Editing a minibinder against a 2-haloacid dehalogenase

The starting design is a helical minibinder of 84 residues that rests its second and fourth helices against a 2-haloacid dehalogenase from Alphaproteobacteria.

Target: MIDRLSAVVFDIGNVLVEWNPRFLYEQLIPDPDELTYFLENVVTLSWHTEHDRGRPFAEGVRILTEKFPHYADLIAAFDTRWNETIRGPVRDTVLLLERLAEHGTRVYGLTNFSTEKWPSFCRAFLFTDIFDGVVVSGQEGLVKPDPRIYQVAIQRFGLDPERTFYVDDRQENVDAANALGLRGHLFTGAGALERDLKAEGFL

Starting binder: MSETLERIEELYEEILAYLESDDDEAASDIEAEYAFIIGFLFSVRQSLDPERFERPPDEEVDEIGEKLREKRARRMARRRAERR

Predicted structure:
Amino acid sequence: MIDRLSAVVFDIGNVLVEWNPRFLYEQLIPDPDELTYFLENVVTLSWHTEHDRGRPFAEGVRILTEKFPHYADLIAAFDTRWNETIRGPVRDTVLLLERLAEHGTRVYGLTNFSTEKWPSFCRAFLFTDIFDGVVVSGQEGLVKPDPRIYQVAIQRFGLDPERTFYVDDRQENVDAANALGLRGHLFTGAGALERDLKAEGFL
Amino acid sequence: MSETLERIEELYEEILAYLESDDDEAASDIEAEYAFIIGFLFSVRQSLDPERFERPPDEEVDEIGEKLREKRARRMARRRAERR
């Protein structure tokens, strides 16, 4: 086995599972114009990023409900019905994760994810047991693409950046990994990932 | 709701049959079904009419998850041994 890469670090959202707030809110907001308004102006990605950084969901709900009291029930649903924002595993990527572990490759996670929701996620998505370790942004108080969270992963897992493959669906996260010497791969699907892993000699 | 519950019951029985079998090669598909059941149960846990749907105990669902993990671990260990 070629030893050019010693580890693979995976993003989780939209690499190993399908995540989108629309999976929840399309069920709750039948009018498409209102749905668009709500996701662009009320329950926004920037508001949610603070949960990935460590803000409790109850606090985020309170803050947003004060600004939009007429949306109180819809805002609360982001917390109480969180699991409906996750549709299911990306099966072909999970199979690649399994194959890497079977070949003796160290596999890790680096995910923007809340501390609060992480245990229930692991309960539902059994593939998380395959990882040799996971850095969860909410537990660190840092989110990608902040270079400090990548440095946490490098130190905690004993990574050699130049021998570590990093997989993420967001270009800014891949760019931040590359800037720290990791070998970034922009995830566009399991087929392209498999080809790159084979080219590096892991599969 | 009754179509969804019938689907949940079918998936649950498929998982139990898989756990009783010697086959460990279908784990990815079965684990996706498990994630769907957990997502469904979590979403409806406080709104269900108990006369229409008896929610399995959390302990039973968790035990199934542990057995699925064990079956995957055995498959992966076997495949690692075969690659040597």
């Amino acid at each position: 086995m070629i030893d050019r890469l010693s580890a693979v670090v995976f993003d989780i959202g939209n690499v190993l599972v399908e995540w989108n707030p629309r999976f929840l809110y399309e069920q709750l907001i039948p009018d498409p114009d209102e749905l668009t308004y709500f996701l662009e102006n009320v329950v926004t990605l920037s508001w949610h990023t603070e949960h990935d950084r460590g803000r409790p969901f109850a606090e985020g709900v309170r803050i947003l409900t004060e600004k939009f009291p007429h949306y109180a029930d819809l805002i609360a649903a982001f917390d109480t019905r969180w699991n409906e924002t996750i549709r299911g595993p990306v099966r072909d990527t999970v199979l690649l994760l399994e194959r890497l572990a079977e070949h003796g490759t160290r596999v890790y996670g680096l995910t923007n994810f809340s501390t609060e929701k992480w245990p229930s996620f692991c309960r539902a998505f059994l593939f998380t047991d395959i990882f040799d370790g996971v850095v969860v942004s909410g537990q660190e108080g840092l989110v990608k693409p902040d270079p400090r969270i990548y440095q946490v992963a490098i130190q905690r897992f004993g990574l050699d950046p130049e021998r570590t493959f990093y997989v993420d669906d967001r270009q800014e996260n891949v760019d931040a990994a590359n800037a720290l010497g990791l070998r970034g791969h922009l995830f566009t699907g399991a087929g392209a990932l498999e080809r790159d892993l084979k080219a590096e000699g892991f599969l | 709701m009754s179509e969804t519950l019938e689907r949940i019951e079918e998936l649950y029985e498929e998982i139990l049959a898989y756990l009783e079998s010697d086959d460990d090669e279908a784990a990815s598909d079965i684990e996706a079904e498990y994630a769907f059941i957990i997502g469904f149960l979590f979403s409806v846990r406080q709104s269900l009419d108990p006369e229409r749907f008896e929610r399995p105990p959390d302990e039973e669902v968790d035990e199934i998850g542990e057995k699925l993990r064990e079956k995957r671990a055995r498959r992966m260990a076997r495949r690692r041994a075969e690659r040597r």

On binder helix 2, Y34, A35 and I38 cover the target's L126, F125 and A124, respectively, while D29 forms a salt bridge with target R91. On helix 4, the binder's R69 and R72 donate hydrogen bonds to the target backbone, and its R75, R79 and R83 pair with target E98 and E102. All structures and effects on binding described here come from computation, not experiment. Each variant is made from the running best and compared with it.

The first variant combines F42A and G65A, and the predicted effect is neutral. Shortening binder F42 gives up most of its contact with target N83, while the new methyl group at 65 settles against target L126. Either the aromatic ring contributes little or gains elsewhere offset its loss. The starting design remains the running best.

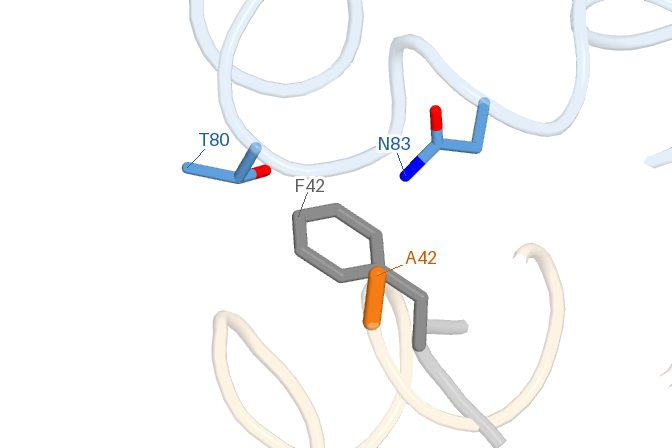
F42A beside target T80 and N83, with the old side chain in gray, the new one in orange and target residues in blue. Only one of the repeated predictions is pictured each time, with dashes for its possible hydrogen bonds; the text goes by what most predictions agree on, which may be fewer bonds.

With I38K, S43L, D62A and M76R, the modelled interaction gets much weaker, and the binder can no longer be placed reliably. Charges replace the nonpolar side chains that lay against target A124 (from position 38) and A101, E102 and I130 (from 76). Binder D62 also gives up its salt bridge to target R123, and leucine adds bulk beside target E84. Any of these could be responsible, and none is kept.

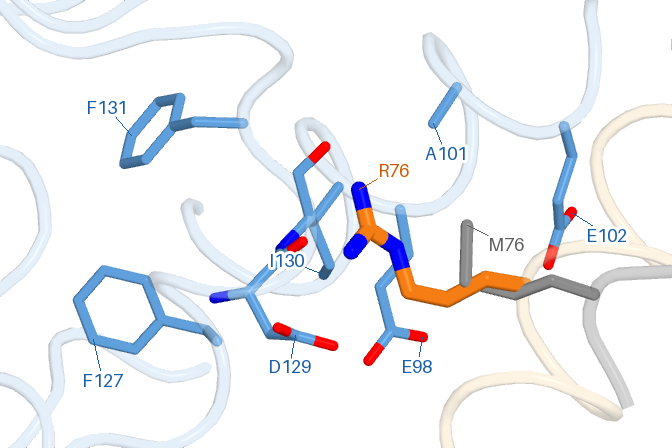
M76R laid onto the earlier design's pose, near target E98, A101, E102 and I130.

Pairing F42W with G65D is predicted to destabilize the complex greatly, leaving its arrangement uncertain. Tryptophan needs more room than the phenylalanine beside target N83, and aspartate brings a charge to a position that skims target L126. Crowding and the cost of stripping water from a carboxylate are both plausible causes. The pair is discarded.

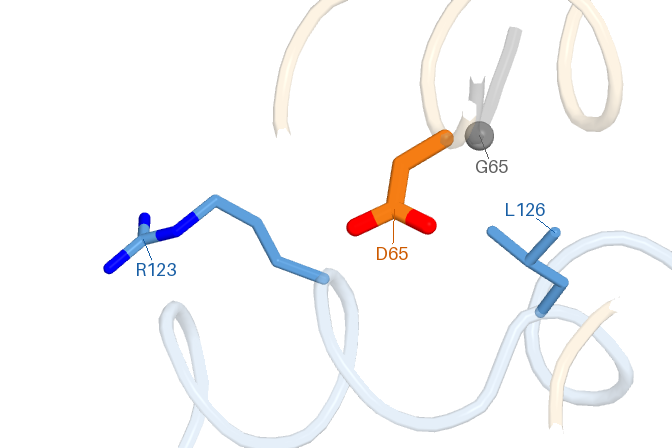
G65D with target R123 and L126.

For D29Y alone, the predicted effect is strongly negative, and no dependable binding geometry emerges. The binder's aspartate formed a salt bridge with target R91, which a bulky, neutral tyrosine cannot reproduce. This single edit suggests that the charge, the small size or both matter here, so D29 stays.

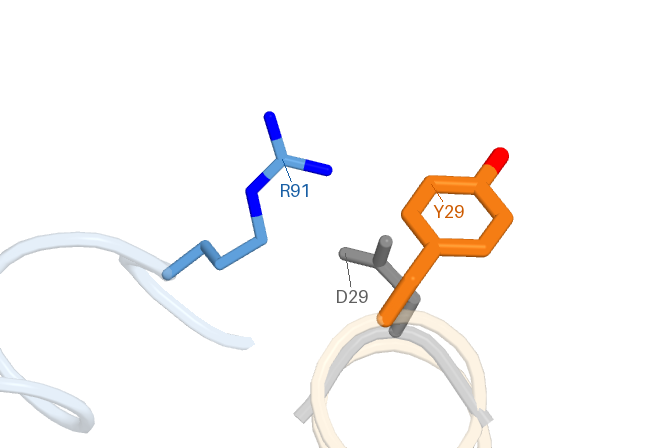
D29Y next to target R91.

The next variant carries A35T, S43T, R69E and R75K, and the modelled interaction becomes far weaker, with no trustworthy placement of the binder. Binder R69 donated a hydrogen bond to the backbone of target C122 and lay along L126 and D129. Glutamate cannot donate that bond and could repel D129. It is a natural suspect, but the threonines add branching near target F125 and E84, and lysine shortens the reach toward E98. All four edits are dropped.

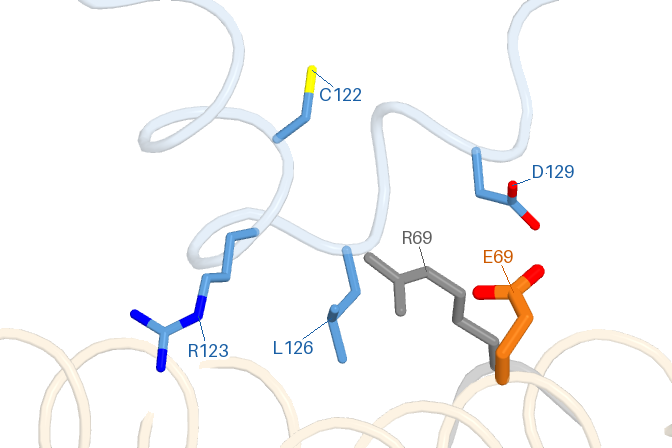
R69E laid onto the earlier design's pose, with target C122, R123, L126 and D129.

S28L on its own is predicted to stabilize the complex. Serine at this helix 2 position touched only target L95, whereas leucine also reaches V94 and R91. The likely benefit is more buried nonpolar surface, since even arginine offers a hydrocarbon stem to lean on. Elsewhere, binder E31 moves away from the like-charged target E98, and binder R72 loses its hydrogen bond to the backbone of target L126. This variant becomes the running best.

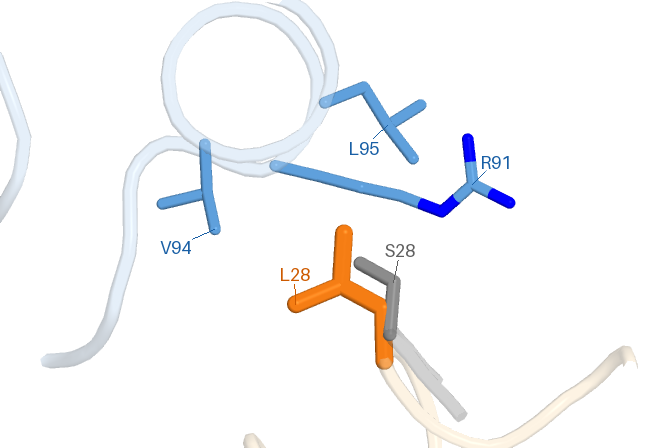
S28L among target R91, V94 and L95.

When G39N and M76R are introduced together, the predicted effect is severely negative and the binder's position becomes unclear. Glycine 39 only grazed target N83, so there may be little space for a side chain. Arginine at 76 again replaces methionine with a charge beside target I130, although E102 is nearby as a possible partner. The two effects cannot be separated, and neither edit is retained.

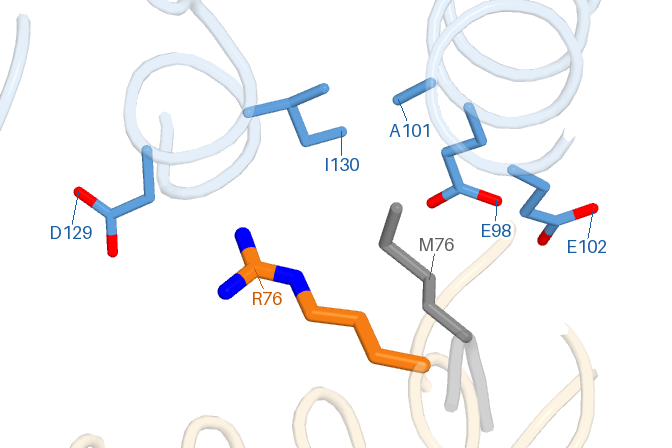
M76R laid onto the earlier design's pose, facing target E98, A101, E102, D129 and I130.

With F42E and M76L, the modelled interaction gets stronger. Binder F42 lay against target N83, S120 and R123, a polar setting, and the glutamate forms a salt bridge with R123. Leucine at 76 keeps the contact with target E102 and trades I130 for A101. Better charge matching is a reasonable explanation, though the leucine may contribute too. Both edits join S28L in the running best.

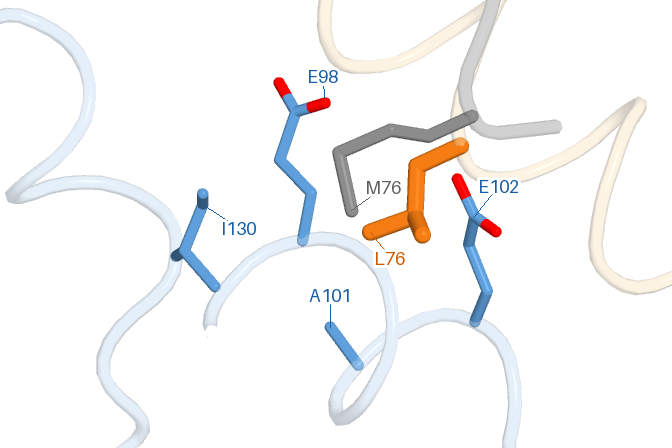
M76L with target E98, A101, E102 and I130.

The set L5I, I38V, V44A and R52F has a positive predicted effect. Only position 38 is in regular contact with the target, and valine rests on target A124 just as isoleucine did. An unfavorable approach between binder R45 and target R123 disappears, but the contacts do not show which edit helps. All four are carried forward.

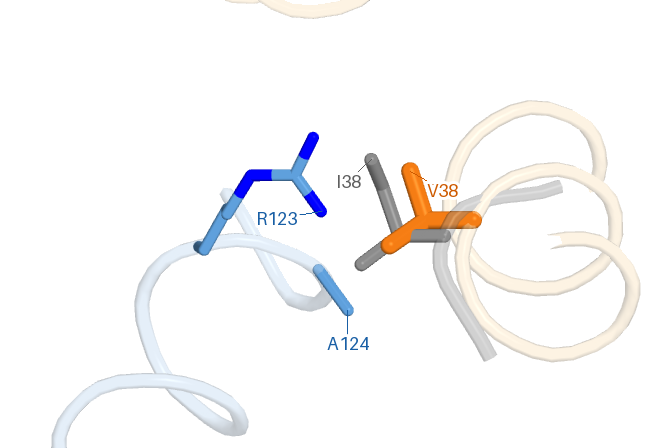
I38V near target R123 and A124.

Y12F and Q46N leave the modelled interaction essentially unchanged. The first removes a hydroxyl group from helix 1, and the second shortens an amide side chain on helix 2. Neither position touches the target consistently before or after, which fits the outcome. The running best stays as it is.

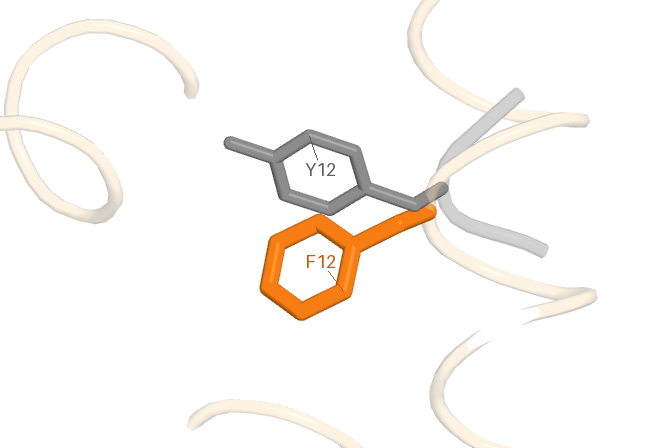
Y12F, with no target residue close enough to be drawn.

Two truncations on helix 4, L68A and R80A, are predicted to destabilize the complex. Alanine at 68 scarcely reaches target L126, which leucine covered. Alanine at 80 still touches target E102 but cannot make arginine's hydrogen bond to the backbone of target A101. Either loss could explain the result, and the longer side chains are kept.

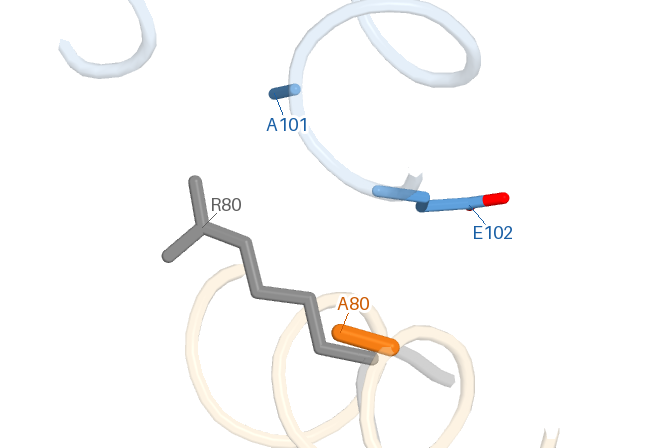
R80A beside target A101 and E102.

For I8V with Q46N, the predicted effect is negligible. Each edit shortens a side chain by one carbon at a position with no lasting target contact. Binder E31 comes close to target E98 again, without an evident overall penalty. These edits are not adopted.

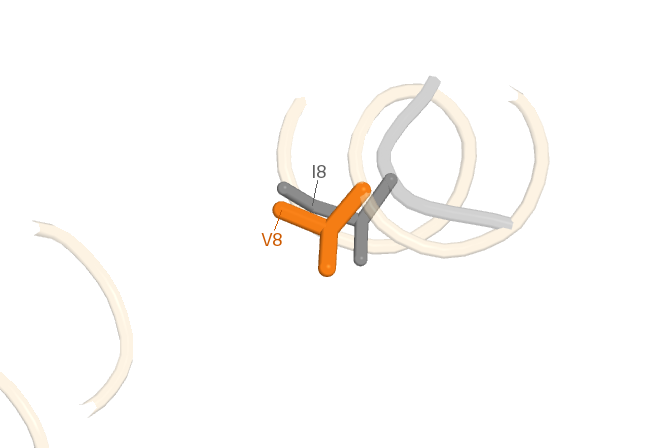
I8V, with no target residue near enough to be shown.

L41R and I64V together make the modelled interaction stronger. Neither position, on helix 2 and helix 4 respectively, has a persistent target contact in either form. Binder R83 gains contact with target E102, but that also happened with Y12F and Q46N, to no net benefit. The contacts therefore leave the gain unexplained, and an indirect effect on how the helices sit is only a possibility. This variant becomes the running best.

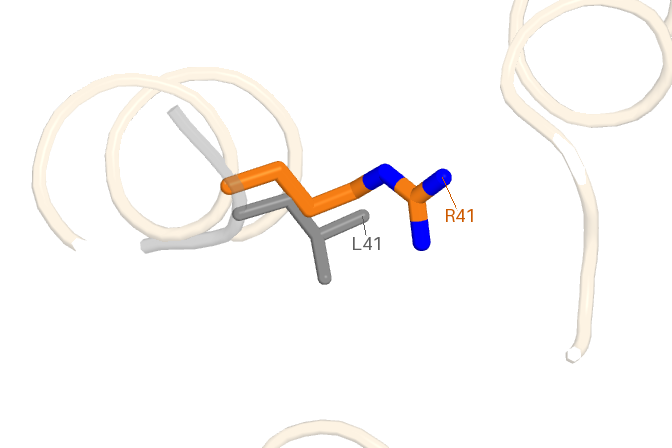
L41R, with no target residue within drawing range.

The combination of A32V, A35M, R72W and R83H has a strongly negative predicted effect. Valine at 32 loses alanine's contact with target P89, and methionine at 35 shifts from A124 toward P89 while keeping F125, suggesting that larger side chains disturb a close fit. Tryptophan at 72 still meets target I130 but loses F127 and arginine's salt bridge to E98. Histidine at 83 stays against target E102 and H103 without the hydrogen bond to H103. The losses may add up, and the set is rejected.

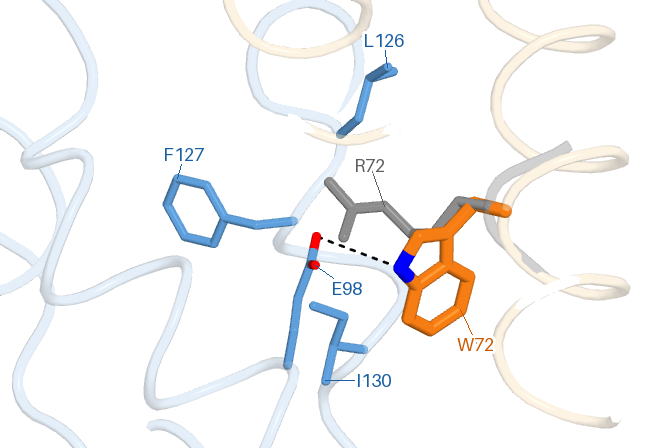
R72W with target E98, L126, F127 and I130.

With R69Y and R83T, the modelled interaction weakens. Tyrosine still lies against target D129 but loses arginine's salt bridge to it, the hydrogen bond to the C122 backbone and the contact with L126. Threonine at 83 loses target H103 and only brushes E102. Both sites probably benefit from a long hydrogen bond donor, though their shares are unknown. The arginines stay.

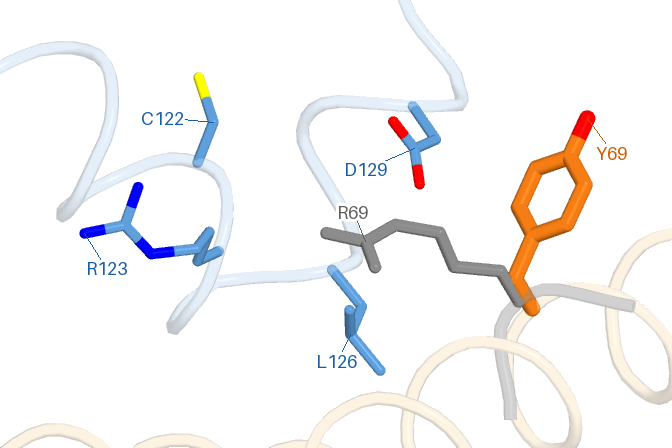
R69Y near target C122, R123, L126 and D129.

Changing L28Y, E31Q, V38I and L68R at once is predicted to destabilize the complex severely, and the model finds no convincing way to seat the binder. Glutamine should remove the repulsion between binder E31 and target E98, and isoleucine at 38 was tolerated earlier. Suspicion thus falls more on the large ring beside target R91 and L95, or on the charge placed against target L126, but neither is tested alone. The running best is unchanged.

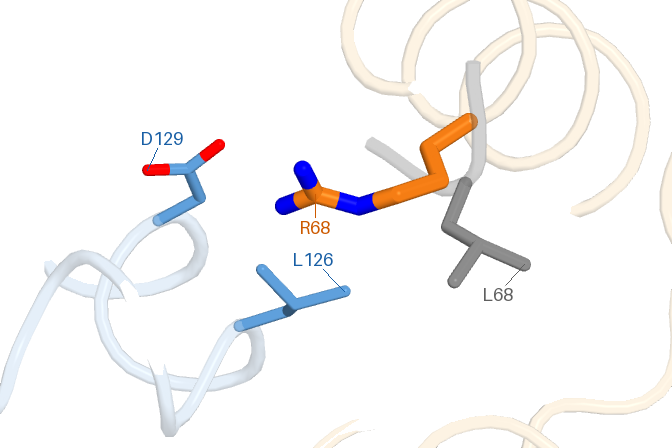
L68R laid onto the earlier design's pose, beside target L126 and D129.

For Y34W with L76R, the predicted effect is negative. Tryptophan keeps tyrosine's contact with target L126 and adds A124 and a hydrogen bond to the R123 backbone. Arginine at 76, however, loses leucine's contacts with target E98 and E102, forms no salt bridge and only grazes A101. It is the likelier cause, since every variant containing it loses ground, although it always comes with other edits. This pair is also set aside.

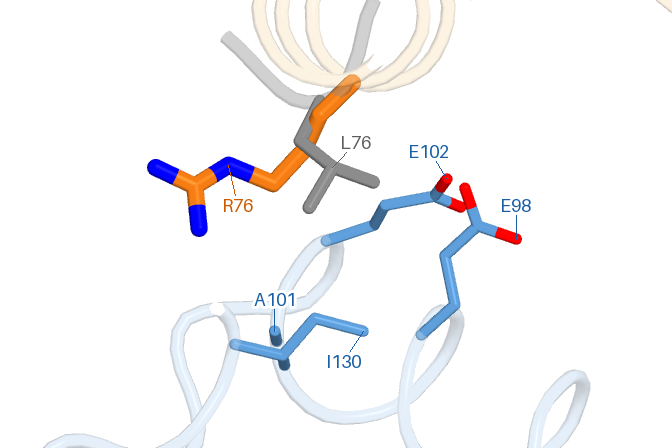
L76R with target E98, A101, E102 and I130.

The best design overall is the variant that added L41R and I64V. It carries L5I, S28L, I38V, L41R, F42E, V44A, R52F, I64V and M76L. Its interface is modelled with confidence, and its predicted interaction is much stronger than that of the starting design.

Final binder: MSETIERIEELYEEILAYLESDDDEAALDIEAEYAFIVGFRESARQSLDPEFFERPPDEEVDEVGEKLREKRARRLARRRAERR

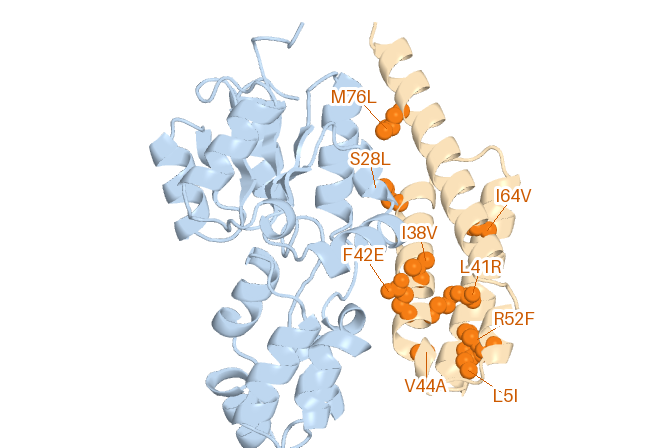
The final complex, with the target in pale blue, the binder in pale orange and side chains that differ from the start as orange spheres.

The predictions favor a binder that covers the target's nonpolar patches closely and pairs with the charges around them. On helix 2, single edits give the clearest evidence, supporting leucine at 28 against target L95 and R91, and aspartate at 29 opposite R91. Grouped edits suggest keeping alanines at 32 and 35 against target P89, A124 and F125, with a compact nonpolar residue such as valine at 38. Glutamate suits the polar site at 42, where it pairs with target R123 at first and hydrogen bonds to target N83 in the final model.

On helix 4, the predictions favor leucine at 68, joining binder Y34 over target L126, and an uncharged side chain such as leucine at 76. Arginines supply the polar contacts: 69 to target D129 and the C122 backbone, 72 and 75 to E98, 79 to E102, and 83 to H103, with 80 also lying against E102.

The change most clearly disfavored is tyrosine in place of binder D29. With less certainty, because these edits came in groups, the predictions also argue against replacing the helix 4 arginines, enlarging the alanines at 32 and 35, or putting charges at 38, 65, 68 or 76.